Researcher: The target is an HD/PDEase domain-containing protein from the Parcubacteria group.

Target sequence: MASENLAGILVCKRGHRSQRRDGGERYFEHCRRVTLILLETDSPNAPQIISALLHDCVEDCFIPRDIIRDLFGDGVASAVEVLSKKTPCYDKSNGSIAEKKKKSTDEYFGALRASPEWVRTVKLADRLDNLRTMHVWSKERKQKYVVETLQYIIPIADETHAALAILLKNECEKNSNLLSQKKT

Starting binder: QLLLDLFDRLLRSFLKNGNRESFEKFMEKMEDFFDEGFENGKDSPDDIALFLIAFVAFFLFGLLLNSPFVSR

The two are predicted to dock like this:
């Protein structure tokens, strides 16, 4: 009854895989790859992995902080908020999220820089996966992303995780070389 | 909390002697179910909470199945 297989509930809504990231990949492929990157670091911990698994779906849906805190603890709830590029606006009458607003660049990277190292490391892994999978993006979007990475992420990476910093720099260099090629 | 402690124990066991390739294949198979469930349920707070629990639980189960038998 209520304890019946949760996978069975998900299967009963079969047929739609319509929501995909840019380039047609499945929605949670990114989250899986980010967790795999984290599993290769020296000391991943449960809040870090849970935050990585949840960060995209929480950003894209209206899940109140209190639900995440109650399920996974205040550390995960705080981390997911820092990792989100959007700020929720709550409806005072019922406590639900009425809308989300995009953070400014200074707001986003400022909060990230001030967060614990384990939270910053999630963002480094997230950025690395995006750099590895952005081949389907427009040339302008790729260039902007590489510039943003060099300007804001690399300084954080150098202070946070040397191995990820090297990987991020290598991806930026590889993509800069490809982006210098002429259009056909 | 008890869930986080269990998660950390399974994580340590998997990192020590786990089969990363098998774990990745397990997660790939489950992604279809999670993608569909997320899109169909994200407008309902109760369904979202169940989805988050299920997603984390299947990750833990994947770690367990792909850790050495001695560690299980």
């Amino acid at each position: 009854m209520a304890s019946e297989n949760l996978a069975g509930i998900l299967v009963c809504k079969r047929g739609h895989r319509s929501q995909r990231r840019d380039g047609g990949e499945r929605y949670f492929e990114h989250c899986r790859r980010v967790t795999l990157i984290l599993l290769e670091t020296d000391s991943p911990n449960a809040p870090q992995i849970i935050s990585a698994l949840l960060h995209d779906c929480v950003e894209d849906c209206f899940i109140p902080r209190d639900i995440i805190r109650d399920l996974f603890g205040d550390g995960v709830a705080s981390a997911v908020e820092v990792l989100s590029k959007k700020t929720p606006c709550y409806d005072k009458s019922n406590g639900s999220i009425a809308e989300k607003k995009k953070k400014s660049t200074d707001e986003y990277f400022g909060a990230l820089r001030a967060s614990p190292e384990w939270v910053r490391t999630v963002k480094l892994a997230d950025r690395l996966d995006n750099l590895r999978t952005m081949h389907v993006w427009s040339k302008e979007r790729k260039q902007k992303y590489v510039v943003e990475t060099l300007q804001y992420i690399i300084p954080i990476a150098d202070e946070t995780h040397a191995a990820l910093a090297i990987l991020l720099k290598n991806e930026c260099e590889k993509n800069s070389n490809l982006l210098s090629q002429k259009k056909t | 909390q008890l869930l986080l402690d269990l998660f950390d124990r399974l994580l340590r066991s998997f990192l020590k002697n786990g089969n990363r390739e098998s774990f990745e294949k397990f997660m790939e198979k489950m992604e279809d179910f999670f993608d569909e469930g997320f899109e169909n349920g994200k407008d309902s707070p109760d369904d979202i909470a169940l989805f988050l629990i299920a997603f984390v639980a299947f990750f833990l189960f994947g770690l367990l199945l792909n850790s050495p038998f001695v560690s299980r």

All structures and binding changes here are computed predictions, not measurements.

What happens with aspartate in place of the binder's Phe58, a third-helix residue with no lasting target contact?

Modeller: Predicted affinity falls sharply, and no reliable bound arrangement emerges. The ring may support the binder's own core, where a charge would be costly. The starting design remains the incumbent.

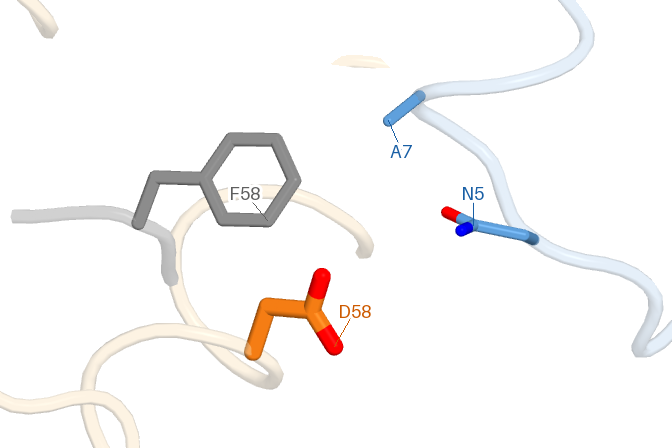
Aspartate (orange) in place of Phe58 (gray), overlaid on the incumbent's pose, with target Asn5 and Ala7 (blue). In every panel, a dashed line is a polar contact in that particular model; the text follows the consensus of the predictions, so the two can differ.

Researcher: And aspartate in place of Glu31? This second-helix glutamate touches target Phe28 and the like-charged Glu29, and forms a salt bridge with Arg32.

Modeller: The modelled interaction gets weaker, so Glu31 stays. The candidate's placement is uncertain; aspartate keeps the charge but may be too short to reach target Arg32 well.

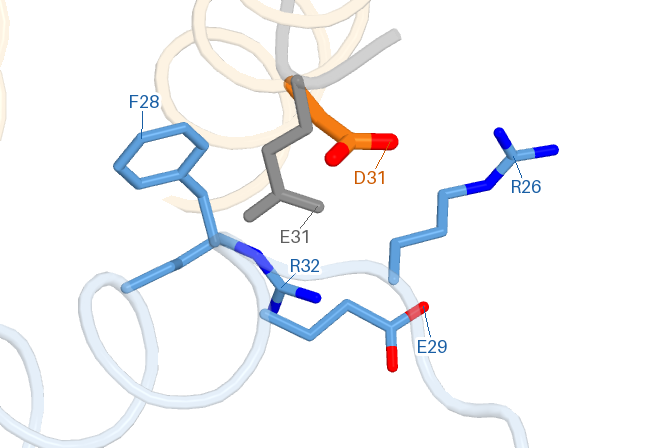
Aspartate in place of Glu31, overlaid on the incumbent's pose near target Phe28, Glu29 and Arg32.

Researcher: What about histidine in place of Gln1, at the binder's tip, with tryptophan in place of Gly37 in the second helix? Neither original residue consistently touches the target.

Modeller: Predicted affinity rises, and both edits enter the incumbent. His1 rests against target Phe72, while Trp37 finds no regular partner. Ring packing may help, as may replacing a flexible glycine in a helix, but their contributions cannot be separated.

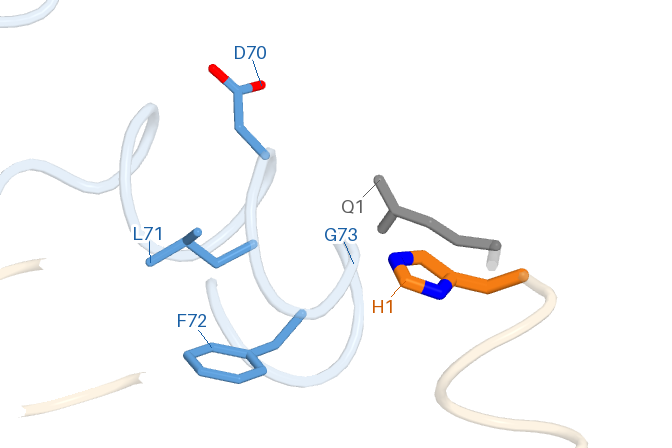
Histidine in place of Gln1, near target Leu71 and Phe72.

Researcher: Next is leucine in place of Phe34, with phenylalanine in place of Ile48. From the second helix, Phe34 meets target Phe28; from the third, Ile48 meets target Ile9 and Ile63.

Modeller: That brings a large predicted loss, and neither edit is kept. No dependable complex is predicted. Losing an aromatic pairing, crowding the isoleucine's site, or both could be responsible.

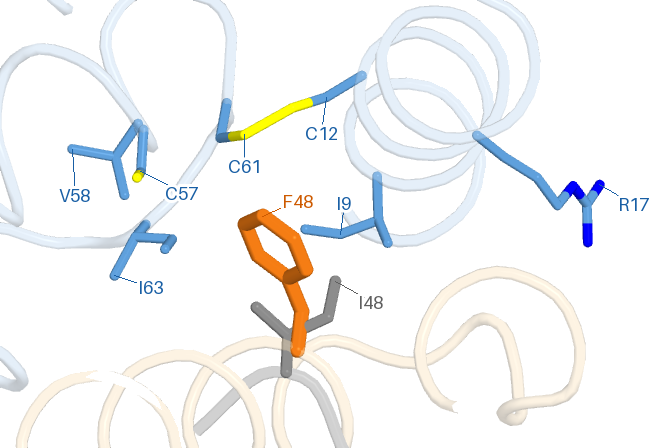
Phenylalanine in place of Ile48, near target Ile9, Cys61 and Ile63.

Researcher: How does lysine in place of Leu15 fare? This first-helix leucine lies against target Leu39 and Pro44.

Modeller: The modelled interaction gets stronger, making this the incumbent. Lys15 hydrogen-bonds to the backbone of target Leu39 and Thr41 and touches Asp42 and Pro44. Its amine probably suits the exposed carbonyls where that target helix ends, while its carbon chain preserves some packing.

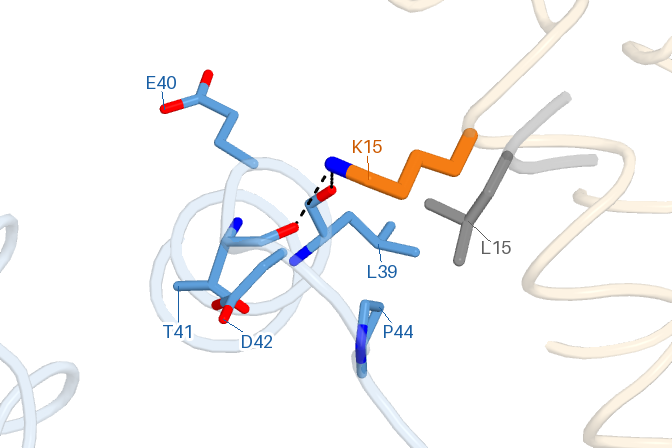
Lysine in place of Leu15, with target Leu39, Thr41, Asp42 and Pro44.

Researcher: And leucine in place of Phe55, which reaches from the third helix to target Phe28 and Leu53?

Modeller: This gives a predicted gain and is carried forward. Leu55 keeps the contact with target Phe28 but loses Leu53. Elsewhere, binder Phe23 picks up target Arg32, and binder Glu28 gains a backbone hydrogen bond with target Arg26. A smaller hydrophobic residue may let the helices settle better.

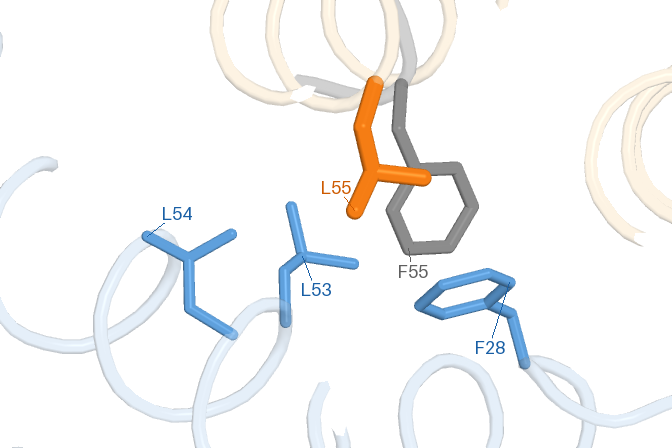
Leucine in place of Phe55, beside target Phe28, Leu53 and Leu54.

Researcher: What follows from glycine in place of Asp8? That first-helix aspartate touches target Asn45 and hydrogen-bonds to the backbone of Ala46.

Modeller: Predicted affinity falls, and the incumbent stands. Gly8 only grazes target Ala46. The aspartate probably caps the start of that target helix, which glycine has no side chain to do.

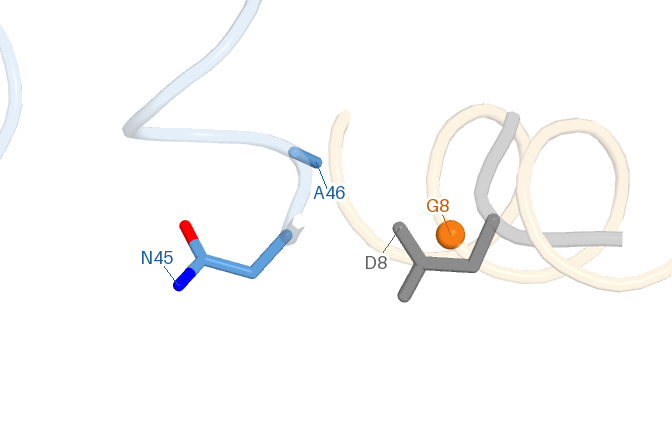
Glycine in place of Asp8, beside target Asn45 and Ala46.

Researcher: Consider alanine in place of Met30 with serine in place of Gly62, in the second and third helices. Neither position maintains a target contact.

Modeller: The modelled interaction gets much weaker, so both are dropped. The binder has no convincing placement. Alanine might leave a cavity between its helices, or serine might crowd a tight spot; interface contacts offer no explanation.

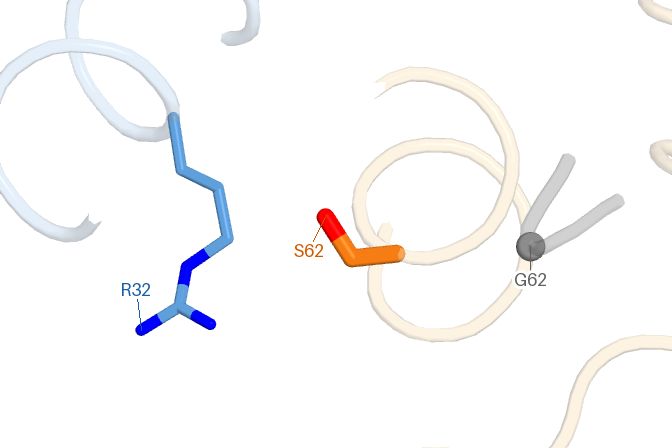
Serine in place of Gly62, with target Arg32.

Researcher: What about tyrosine in place of the binder's Ile53, which sits against target Leu71 from the third helix?

Modeller: Predicted affinity falls steeply, and Ile53 stays. The bound arrangement becomes uncertain. A bulky ring with a polar tip may fit poorly at this aliphatic contact.

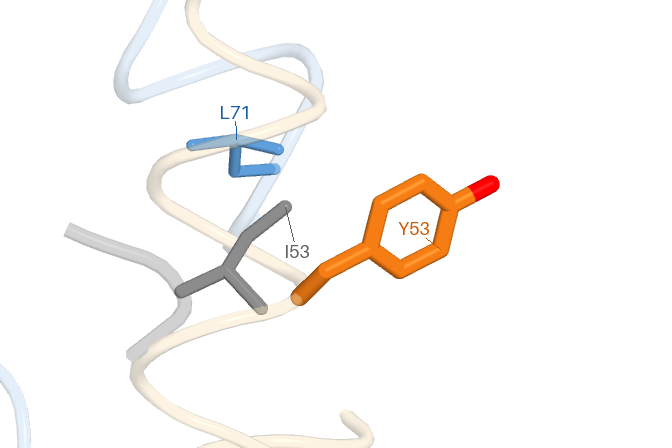
Tyrosine in place of Ile53, overlaid on the incumbent's pose beside target Leu71.

Researcher: And proline in place of Leu4, a first-helix residue that just brushes target Ala46?

Modeller: The predicted loss is large, leaving the incumbent unchanged. Pro4 makes the same faint contact, while hydrogen bonds from binder Lys15 and Glu28 to target Asp42 and Arg26 disappear. Lacking a backbone amide hydrogen, proline may distort the helix.

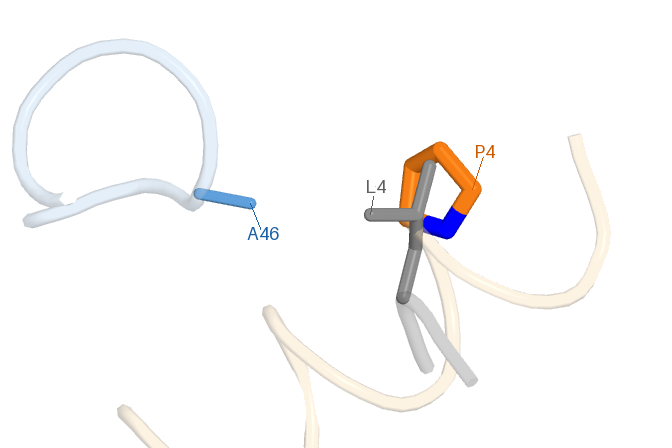
Proline in place of Leu4, near target Ala46.

Researcher: How does aspartate in place of Phe58 fare in the present incumbent? The ring still has no persistent target partner.

Modeller: Again the modelled interaction gets far weaker, with no trustworthy placement, and Phe58 is retained. The repeat supports a role in holding the binder's fold together.

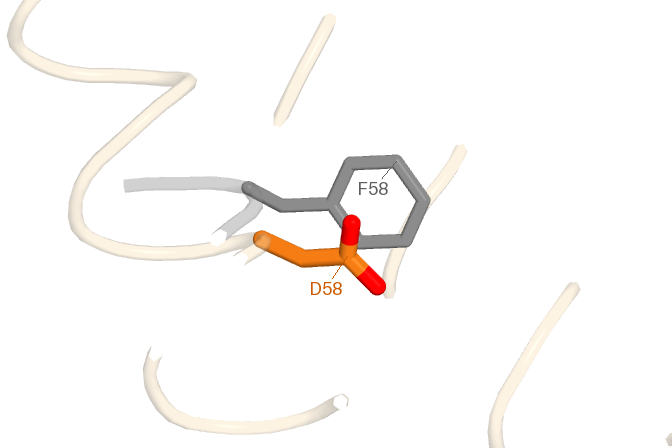
Aspartate in place of Phe58, with no target residue near enough to draw.

Researcher: Take lysine in place of Arg20 with glutamate in place of Asp35, both in the second helix. Arg20 skims target Leu36 and Glu40; Asp35 touches target Arg26 and hydrogen-bonds to the backbone of Tyr27.

Modeller: Together they produce a predicted loss, and neither is kept. Yet Lys20 forms a salt bridge with target Glu40, and Glu35 hydrogen-bonds to the backbone of target Tyr27 and Phe28. These contacts do not explain the result, though losses elsewhere, including binder Phe23 against target Arg32, may offset them.

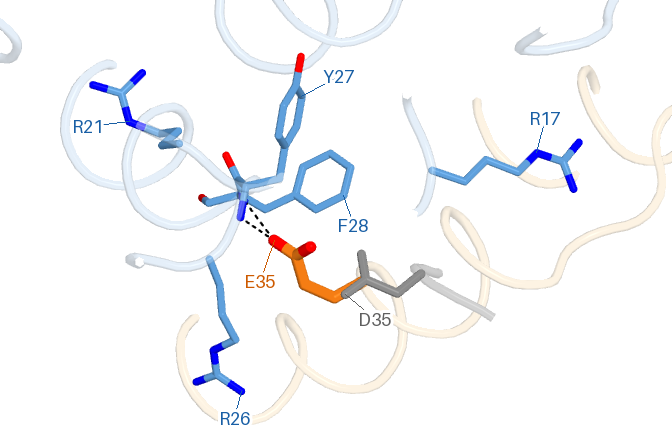
Glutamate in place of Asp35, with target Arg26, Tyr27 and Phe28.

Researcher: What of histidine in place of Lys42, a binder loop residue lightly touching target Leu10?

Modeller: Predicted affinity is essentially unchanged, so the incumbent holds. His42 touches that leucine just as lightly, suggesting that neither side chain contributes much.

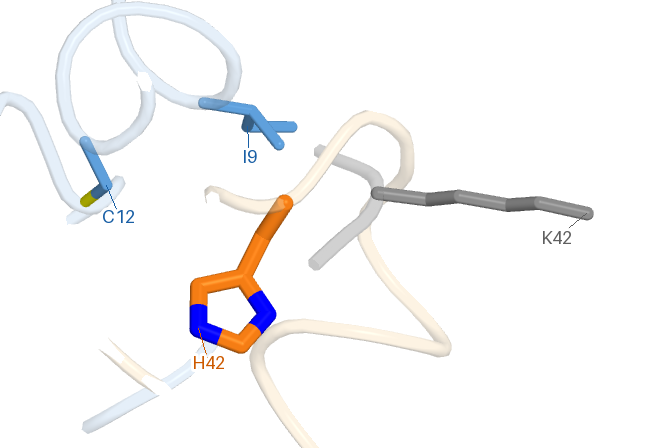
Histidine in place of Lys42, near target Ile9 and Cys12.

Researcher: And glutamine in place of Glu31? The glutamate now lies against target Arg26, Phe28 and Arg32, retaining its salt bridge to Arg32.

Modeller: The modelled interaction weakens, and the candidate is set aside. Gln31 hydrogen-bonds to target Glu29 and Arg32, but the salt bridge is gone. Taken with the aspartate result, this suggests that both charge and reach matter.

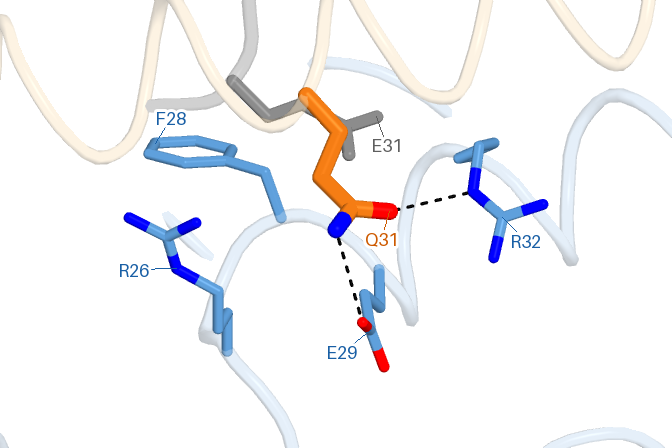
Glutamine in place of Glu31, with target Arg26, Phe28, Glu29 and Arg32.

Researcher: What happens with valine in place of Phe38? This second-helix ring nestles among target Cys12, Tyr27, Cys57 and Cys61.

Modeller: There is a large predicted loss, so Phe38 stays. Val38 touches only target Phe28. It is probably too small to fill the pocket, and its branching is less favorable in a helix.

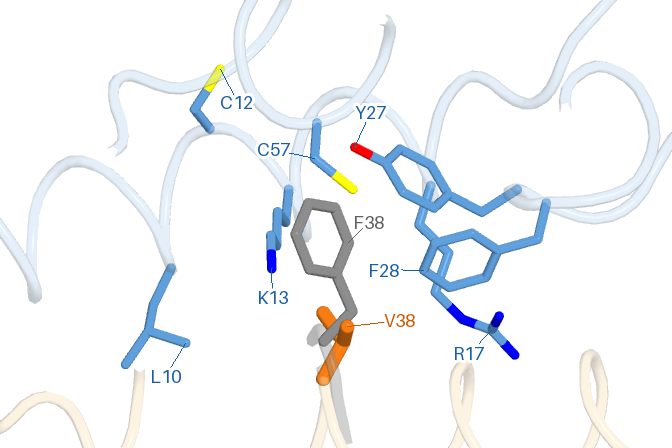
Valine in place of Phe38, among target Cys12, Tyr27, Phe28 and Cys57.

Researcher: Which design is best overall?

Modeller: The incumbent carrying His1, Lys15, Trp37 and Leu55, whose predicted affinity is far above the starting binder's.

Its sequence: HLLLDLFDRLLRSFKKNGNRESFEKFMEKMEDFFDEWFENGKDSPDDIALFLIALVAFFLFGLLLNSPFVSR

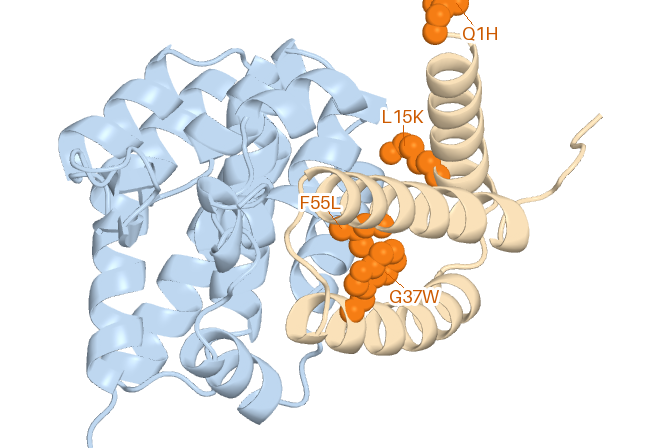
The final complex, with the target pale blue, the binder pale orange and the changed side chains as orange spheres.

Researcher: What does this target want from a binder?

Modeller: The predictions favor a hydrophobic face with carefully sized side chains: a large ring at binder position 38 for the pocket by target Tyr27, leucine over phenylalanine at 55 against target Phe28, and isoleucine over tyrosine at 53 against target Leu71. Binder Phe34 and Ile48 look worth keeping, though they are only changed together. Binder Phe7, Leu52 and Phe59 extend this face but remain untested.

Around it, they favor glutamate at 31 for target Arg32, with aspartate at 8 and lysine at 15 to hydrogen-bond to exposed target backbone. They disfavor shortening or neutralizing binder Glu31, proline at 4, and aspartate at 58, where a hydrophobic residue probably supports the fold that presents the interface.